Variants of a nanobody against a DUF1684 domain-containing protein

The target was a DUF1684 domain-containing protein; DUF stands for "domain of unknown function", and the sequence used may be one domain of a longer protein. Structures and outcomes alike were computed, not measured: the binding labels rest on interface scores calculated from predicted structures.

Target sequence: MSTDWRRAIETQREEKDRYFGGDPHSPIPPDERESFDGLEYYQIDEEYRFELPLHEYDDPERVTVGTSTDGEREYLRWGEFRFTVNDEDITLQAYKADPDDERLWVPFRDATSGDETYGAGRYLDLEDDAHRTDDGNWILDFNEAYNPTCAYSDQYECPLPPAENWLEVAIEAGEKAYH

The site was centred on a helix running from about Gln12 to Gly22 of the target, which offered a mixed surface of charge (Glu15, Lys16, Arg18) and aromatic rings (Tyr19, Phe20). Beside it lay a loop with Asp23, Pro24, His25 and Pro27. Acidic residues, among them Asp125, Glu127 and Asp129, lined another part of the site, and Tyr146 and Tyr156 added further rings.

The binder was a nanobody, a single antibody domain that reaches its target mainly through three loops, CDR1 to CDR3. Residues are numbered sequentially along each chain.

Starting design: EVQLVESGGGLVQPGGSLRLSCAASGRTSRIKAMAWFRQAPGQEREFVAGIVKLVRLTLYADSVRGRFTNSRDNSKNTLYLQMNSLRAEDTAVYYCAAATRLTGYSSTDPEQYAYWGQGTLVTVSS

Co-folded model of the target and the binder:
């Protein structure tokens, strides 16, 4: 179990590094690609992987999420995850772009934001056929947390994690700050 | 594996609009990139627009930037190409393509993509 899981994360990180360093359309600015030798990550840590029920709302609220360029995007606040990190109880909201979307978007900030990780926060994407357990729980794995493209270049517009997902604990897993 | 079905092609006047659909089925969670390519008679397939899901990027060929838009409907499994301000040179068979692995090929290179739809014809009559 943990060997296949770790290997899958390592493979995805290697593929991402190859794209970032080599593809002409990489989000890394062109003048930084020749010196690019990989993104920085926390060590893969099983304690930041959770298998949780999603507490779905009966009537999901439409919410407006601000962006990095003062734009706006609409999401549905679909439900919440409840778990514990370092003996602290946490609630984390999950969003959908559309009610028929099978994917959940889980943006967050935490105590590492602006220190070891990107200051505006990080994202998780949960896919129905990739992040579900056999018994119907969701896999919330912060080792898969990734930077919005805005962490690499100011050419992008990125939705900002809502304040309800600003955690006071440190999530020492996933992608670190680019610079 | 992954199956792709395009639809929405047809005949349109210059300056008109058309919306293409690509319905993906099968192991769609393994898709790391999807793209639209087009091929006019006697020409090589050329990149039109795409998404690289692995790195969360949307790409456009220079010839279509500002006129074509990728969009998503009420389903994640369907990629749309909204084509506005159509020109005669946009006439081609349009193909949807998907990759479950990113290799050493560029994300705008047809060789990056292992899965292909059968194509849908777009004709812009002058």
């Amino acid at each position: 179990m943990s060997t296949d899981w770790r290997r899958a994360i390592e493979t995805q990180r290697e593929e991402k590094d190859r794209y970032f360093g080599g593809d002409p359309h990489s989000p890394i600015p062109p003048d930084e690609r020749e010196s690019f030798d990989g993104l920085e990550y926390y060590q893969i840590d099983e304690e930041y992987r959770f298998e949780l029920p999603l507490h779905e709302y009966d009537d999901p609220e439409r919410v407006t999420v601000g962006t990095s360029t003062d734009g706006e995007r609409e999401y549905l606040r679909w439900g919440e995850f409840r778990f514990t990190v370092n003996d602290e109880d946490i609630t984390l909201q999950a969003y959908k772009a559309d009610p028929d979307d099978e994917r959940l978007w889980v943006p967050f900030r935490d105590a590492t934001s602006g220190d070891e990780t990107y200051g505006a926060g990080r994202y998780l994407d949960l896919e129905d056929d990739a992040h579900r357990t056999d018994d119907g729980n969701w896999i919330l794995d912060f080792n898969e947390a990734y930077n919005p493209t805005c962490a690499y270049s100011d050419q992008y517009e990125c939705p900002l994690p809502p304040a309800e997902n600003w955690l006071e604990v440190a999530i020492e897993a996933g992608e670190k700050a680019y610079h | 594996e992954v199956q792709l079905v395009e639809s929405g092609g047809g005949l349109v006047q210059p300056g008109g609009s058309l919306r293409l659909s690509c319905a993906a089925s099968g192991r769609t969670s393994r898709i790391k990139a999807m793209a639209w390519f087009r091929q006019a008679p006697g020409q090589e397939r050329e990149f039109v627009a795409g998404i690289v899901k692995l790195v969360r990027l949307t790409l456009y060929a220079d010839s279509v930037r500002g006129r074509f838009t990728n969009s998503r409907d009420n389903s994640k499994n369907t990629l749309y190409l909204q084509m506005n301000s159509l020109r005669a040179e946009d006439t081609a068979v349009y193909y949807c393509a998907a990759a479950t692995r990113l290799t050493g090929y560029s994300s705008t290179d047809p060789e990056q993509y292992a899965y292909w739809g059968q194509g849908t014809l777009v004709t812009v009559s002058s």

In the starting model, CDR2 lay over the helix and the neighbouring loop. The binder's Val52, Val55 and Leu57 packed against target Tyr19, Leu59 covered His25, and Arg56 formed a salt bridge with Asp125. In CDR3, Ser107 hydrogen-bonded to Tyr19 and Asp23, while CDR1 contributed a salt bridge from Lys32 to Glu15. This was the first current lead.

The first variant carried two mutations, valine 55 to lysine in CDR2 and leucine 102 to arginine in CDR3. Val55 had packed against target Tyr19 and Phe20, whereas Leu102 had made only light contact with Glu15, Arg18 and Tyr19. The variant was much less likely to bind, by the model, and the starting design remained the lead. No reliable placement of the variant on the target emerged, so its new contacts are unknown. One possible reason is that lysine put a charge where a greasy side chain had met two aromatic rings, but the mutations were not separated.

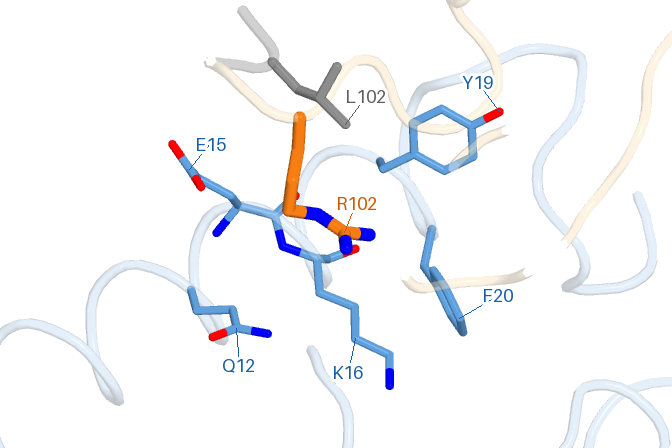
Close-up of leucine 102 to arginine, laid onto the earlier design's pose, with the old side chain in gray, the new one in orange and target residues Gln12, Glu15, Lys16, Tyr19 and Phe20 in blue. Throughout, dashed lines are the polar contacts of just the one model drawn; the text counts only contacts that most of the models share.

The next variant combined lysine 32 to serine in CDR1 with leucine 102 to tyrosine in CDR3. Lys32 had held the salt bridge to target Glu15; Leu102 was still the lightly touching residue described above. By the model, this pair was more likely to bind than the starting design, and it became the current lead. Ser32 made no lasting contact, so the salt bridge was gone, but Tyr102 now packed against Arg18, Tyr19 and Asp23. The binder's Leu54 also gained Tyr19 and gave up Gln12. The broader contact of the tyrosine ring probably helped, although the share owed to each mutation cannot be told from this pair.

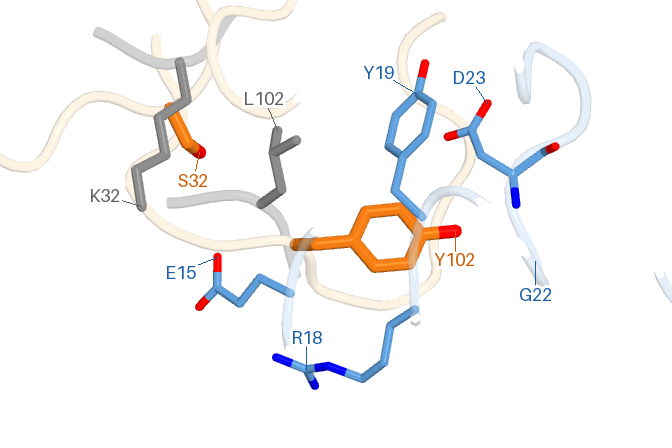
Close-up of leucine 102 to tyrosine and lysine 32 to serine, with target residues Glu15, Arg18, Tyr19, Gly22 and Asp23.

Valine 55 to glutamate was then paired with tyrosine 102 to leucine, which restored the original residue at that CDR3 position. In the current lead, Val55 packed on target Lys16, Tyr19 and Phe20, and Tyr102 on Arg18, Tyr19 and Asp23. The variant was less likely to bind, by the model, and was set aside. The nanobody settled in a different pose, with Glu55 against Tyr123 and Leu102 without a stable partner. The loss of both earlier sets of contacts fits the result, but neither mutation can be singled out.

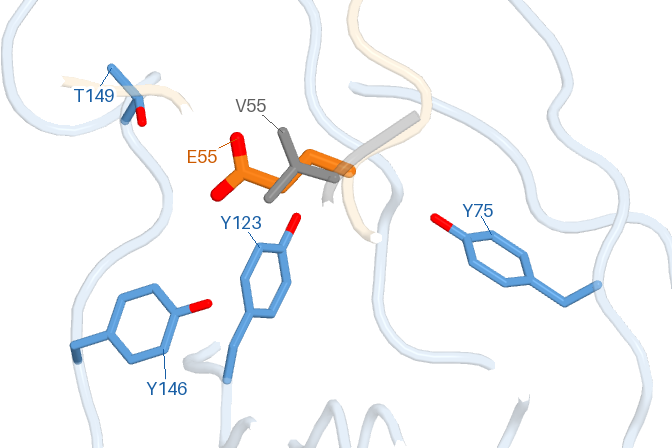
Close-up of valine 55 to glutamate, with the old binder laid onto the new pose and target residues Tyr75, Tyr123, Tyr146 and Thr149.

Leucine 59 to threonine was a single mutation near the end of CDR2, where Leu59 packed on target His25. The model made this variant much less likely to bind, and the lead was unchanged. Thr59 still touched His25, and the binder's Phe47 joined it there. Elsewhere, Leu54 lost Tyr19, Leu57 lost Pro27 and Ser107 lost its hydrogen bond to Tyr19. The smaller, more polar threonine may have filled this spot less well than leucine.

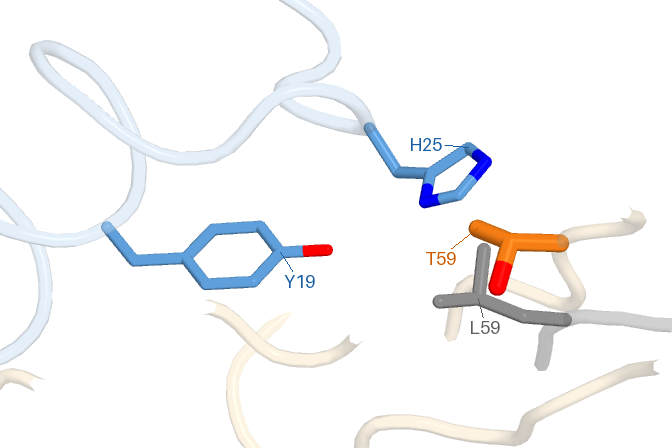
Close-up of leucine 59 to threonine, with target residues Tyr19 and His25.

Tyrosine 102 to tryptophan exchanged one aromatic residue for a larger one in CDR3. Tyr102 had packed on target Arg18, Tyr19 and Asp23. This variant was, by the model, less likely to bind than the lead, which stayed in place. Trp102 packed on Glu15 and Tyr19 and made a backbone hydrogen bond to Glu15, but it no longer reached Arg18 or Asp23, and Val55 lost Lys16. The bulkier ring apparently could not take up the tyrosine's position.

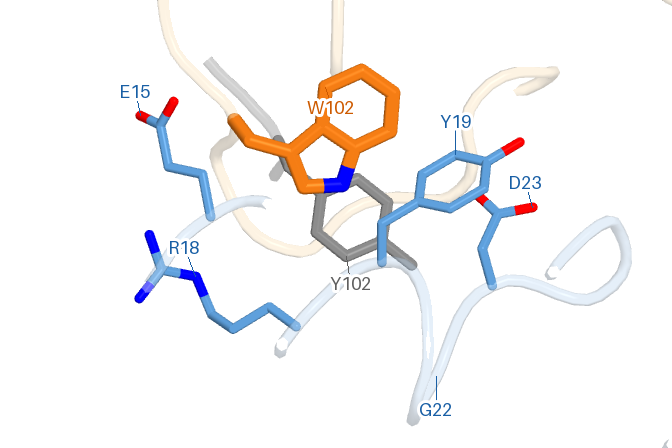
Close-up of tyrosine 102 to tryptophan, with target residues Glu15, Arg18, Tyr19, Gly22 and Asp23.

Two neighbouring CDR2 positions changed together in the next variant: valine 55 to isoleucine and arginine 56 to lysine. Val55 sat on target Lys16, Tyr19 and Phe20, while Arg56 bridged to Asp125 and packed on Tyr146. Both replacements were conservative, yet the variant was much less likely to bind, by the model, and was not carried forward. It had no dependable pose, so there are no contacts to explain the size of the drop. Lysine keeps the positive charge but lacks arginine's broad, flat end group, which may matter beside Tyr146; the isoleucine could equally have contributed.

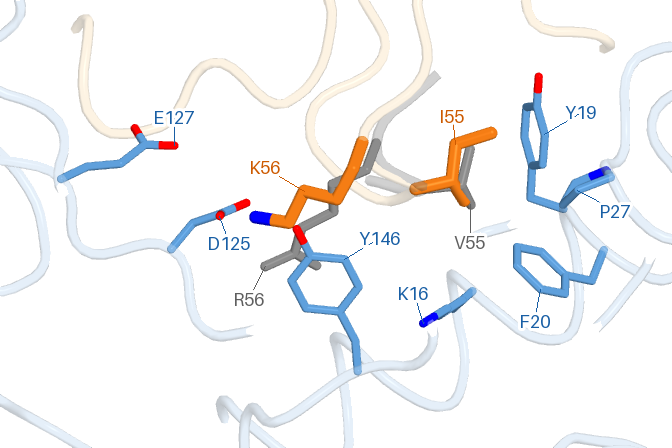
Close-up of valine 55 to isoleucine and arginine 56 to lysine, with target residues Lys16, Tyr19, Phe20, Pro27, Asp125, Glu127 and Tyr146.

Arginine 56 to proline tested the same position alone, again replacing the residue that bridged to target Asp125 and packed on Tyr146. By the model the variant was much less likely to bind, and the lead stood. Its placement could not be resolved. Proline has no charge with which to answer Asp125, which is the likeliest reason.

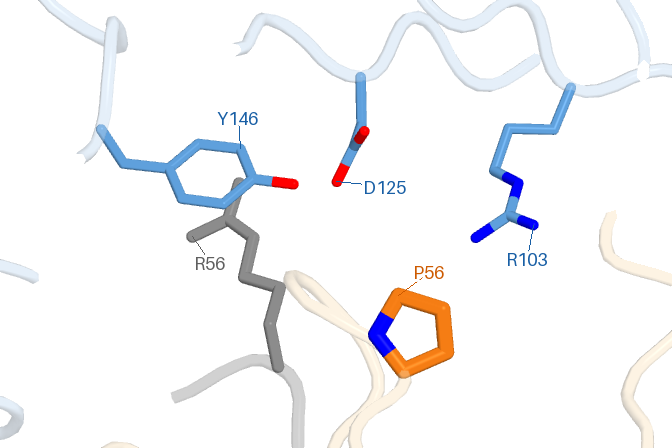
Close-up of arginine 56 to proline, laid onto the earlier design's pose, with target residues Arg103, Asp125 and Tyr146.

Attention moved to CDR3 with tyrosine 105 to glycine. Tyr105 had only grazed target Asp23. The variant was more likely to bind, by the model, and replaced the lead. Gly105 itself made just slight contact with Gly22, Asp23 and Pro24. The clearer changes were nearby: Tyr102 gained a hydrogen bond to Asp23 and Leu57 gained Tyr156, while Val55 lost Lys16. Removing a large side chain that did little may have let the surrounding residues settle closer.

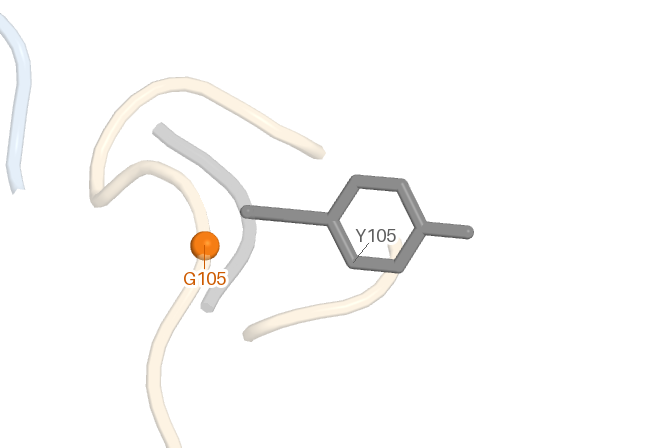
Close-up of tyrosine 105 to glycine; no target residue is close enough to be drawn.

Leucine 59 to lysine returned to the CDR2 position that packed on target His25. This variant was much less likely to bind, by the model, and the glycine-bearing lead was kept. No trustworthy pose was found. A long charged side chain is probably a poor substitute for the greasy leucine there.

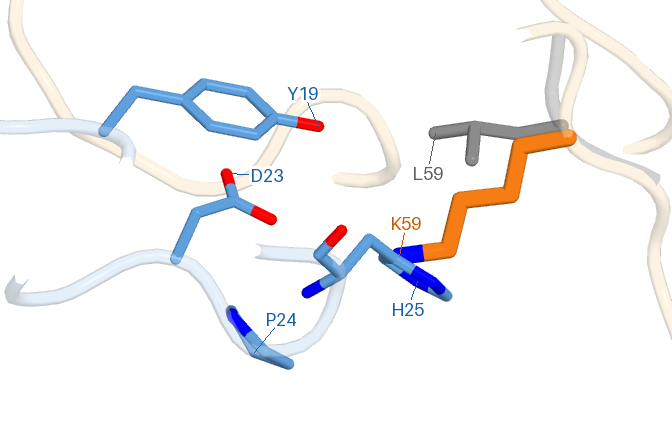
Close-up of leucine 59 to lysine, laid onto the earlier design's pose, with target residues Tyr19, Asp23, Pro24 and His25.

Glycine 105 to proline changed the recently altered CDR3 position once more. Gly105 lay lightly against target Gly22, Asp23 and Pro24. With proline the design became more likely to bind, by the model, and it took over as the current lead. Pro105 kept the same light contacts, while Ser29 gained packing on Ala130 and Arg72 gained a salt bridge with Glu127. Proline is stiffer than glycine and may have steadied the loop, though the contacts do not show this directly.

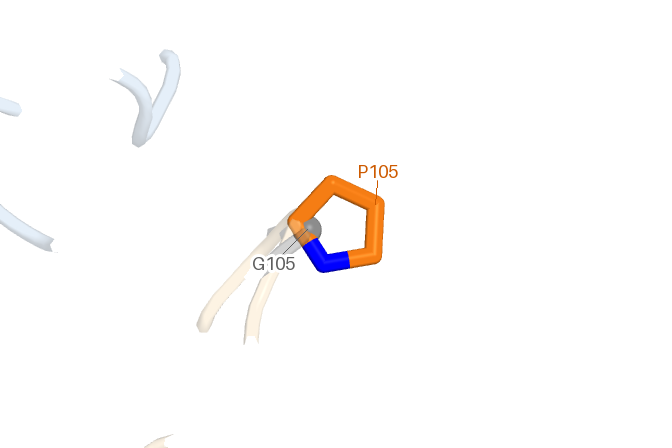
Close-up of glycine 105 to proline; no target residue is close enough to be drawn.

Valine 55 to phenylalanine was next combined with proline 105 to aspartate. Val55 packed on target Tyr19 and Phe20, and Pro105 rested lightly by Gly22, Asp23 and Pro24. The pair was much less likely to bind, by the model, and neither mutation was retained. The model gave no firm pose. Aspartate would bring a negative charge towards the target's own Asp23, a plausible cause, but the larger ring at position 55 may also have done harm.

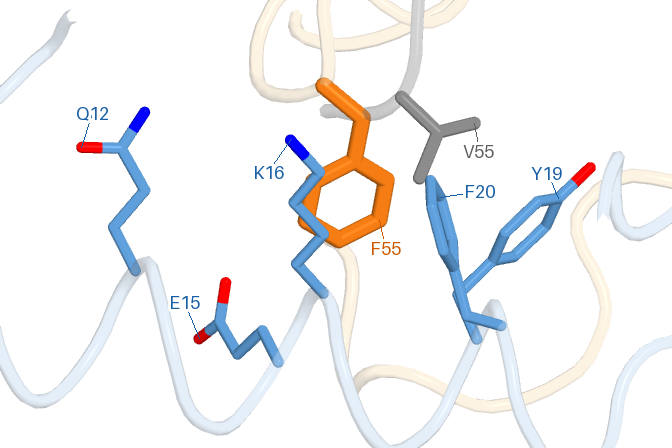
Close-up of valine 55 to phenylalanine, with target residues Gln12, Glu15, Lys16, Tyr19 and Phe20.

Another CDR3 pair joined proline 105 to tryptophan with serine 106 to methionine. Pro105 had its light contacts with target Gly22, Asp23 and Pro24, and Ser106 packed on Pro24. By the model, this variant was much less likely to bind, leaving the lead as it was. The pose shifted: Trp105 packed broadly on Lys16, Tyr19 and Phe20, while Met106 only brushed Tyr156. More contact at one residue therefore did not mean a better interface, perhaps because two bulky side chains displaced the rest of the binder.

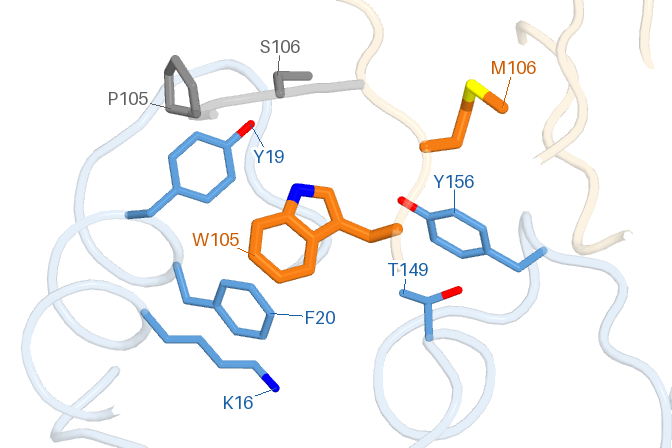
Close-up of proline 105 to tryptophan and serine 106 to methionine, with the old binder laid onto the new pose and target residues Lys16, Tyr19, Phe20, Thr149 and Tyr156.

Arginine 56 to proline was tried again, now in the improved lead, where Arg56 still bridged to target Asp125 and packed on Tyr146. The variant was once more much less likely to bind, by the model, and was dropped. As before, no pose could be relied on. The loss of the positive charge remains the simplest explanation, and the better CDR3 did not make up for it.

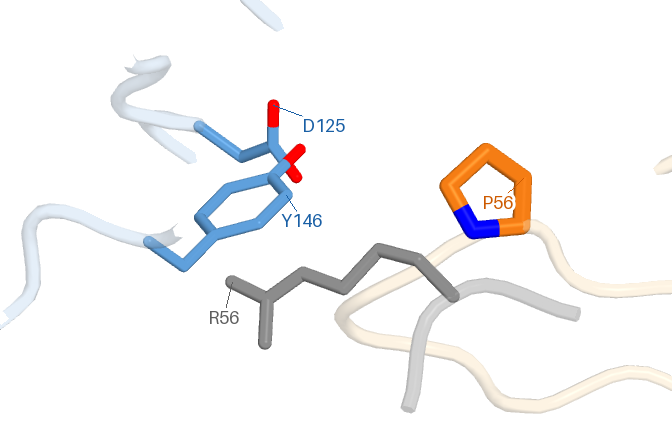
Close-up of arginine 56 to proline, laid onto the earlier design's pose, with target residues Asp125 and Tyr146.

Leucine 57 to phenylalanine altered the middle of the CDR2 contact, where Leu57 packed on target Tyr19 and Pro27. The model rated the variant much less likely to bind, so leucine was kept. The binder's placement was uncertain, which leaves the new contacts unknown. Phenylalanine is also greasy, so size is the more likely problem than polarity.

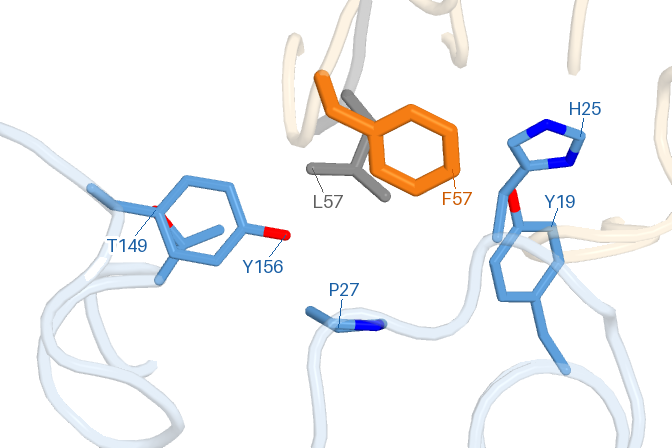
Close-up of leucine 57 to phenylalanine, laid onto the earlier design's pose, with target residues Tyr19, His25, Pro27, Thr149 and Tyr156.

Finally, tyrosine 102 to leucine was tested by itself. In the lead, Tyr102 packed on target Arg18, Tyr19 and Asp23, hydrogen-bonded to Asp23, and made backbone hydrogen bonds to Glu15 and Arg18. The variant was much less likely to bind, by the model, and the lead was retained. Leu102 packed only on Tyr19, and CDR1 loosened too, with Thr28 and Ser29 losing hydrogen bonds to Asp129 and Ser29 losing Ala130. Leucine has neither the ring nor the hydroxyl of tyrosine, which fits the lost contacts.

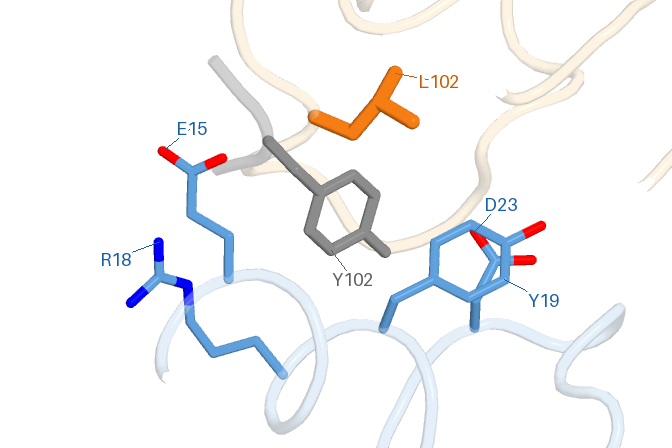
Close-up of tyrosine 102 to leucine, with target residues Glu15, Arg18, Tyr19 and Asp23.

The best design was therefore the lead carrying Ser32, Tyr102 and Pro105. By the model it was much more likely to bind than the starting design, and its predicted interface was confident.

Final design: EVQLVESGGGLVQPGGSLRLSCAASGRTSRISAMAWFRQAPGQEREFVAGIVKLVRLTLYADSVRGRFTNSRDNSKNTLYLQMNSLRAEDTAVYYCAAATRYTGPSSTDPEQYAYWGQGTLVTVSS

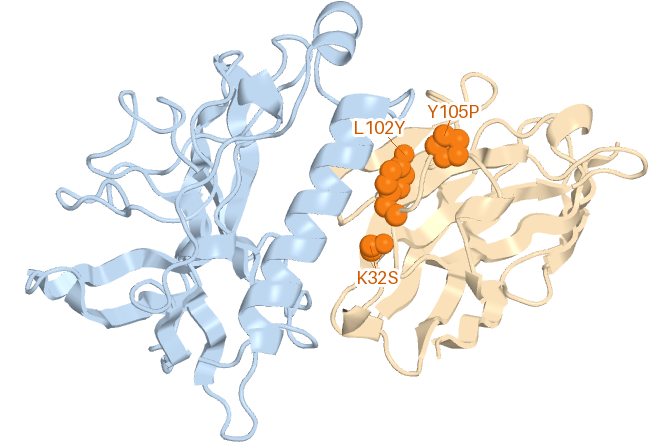
The whole final complex, with the target in pale blue, the binder in pale orange and the side chains that differ from the start as orange spheres.

Taken together, the predictions favor a binder that sets a compact, greasy CDR2 surface against the target's Tyr19 and the loop beside it. Leucine suited position 59, over His25, better than threonine or lysine, and suited position 57, by Tyr19 and Pro27, better than phenylalanine. Valine at 55 is the cautious choice: lysine, glutamate, isoleucine and phenylalanine all appeared in losing variants, but always with a second mutation. Position 56 calls for arginine to face Asp125 and Tyr146; proline failed twice alone, and lysine failed only in company with another change.

In CDR3, position 102 favors tyrosine, which can pack on Arg18 and Tyr19 and hydrogen-bond to Asp23; both tryptophan and leucine did worse when tested alone. Position 105 favors a small or compact residue, with glycine better than tyrosine and proline better again. Aspartate and tryptophan there are best avoided, though each was tested only alongside another mutation. The salt bridge from Lys32 to Glu15 proved dispensable in the predictions, since the design that lost it while gaining Tyr102 improved. The broader lesson is to preserve the fit around Tyr19, His25 and Asp125, and not to assume that added bulk or added contact at a single position will improve the whole interface.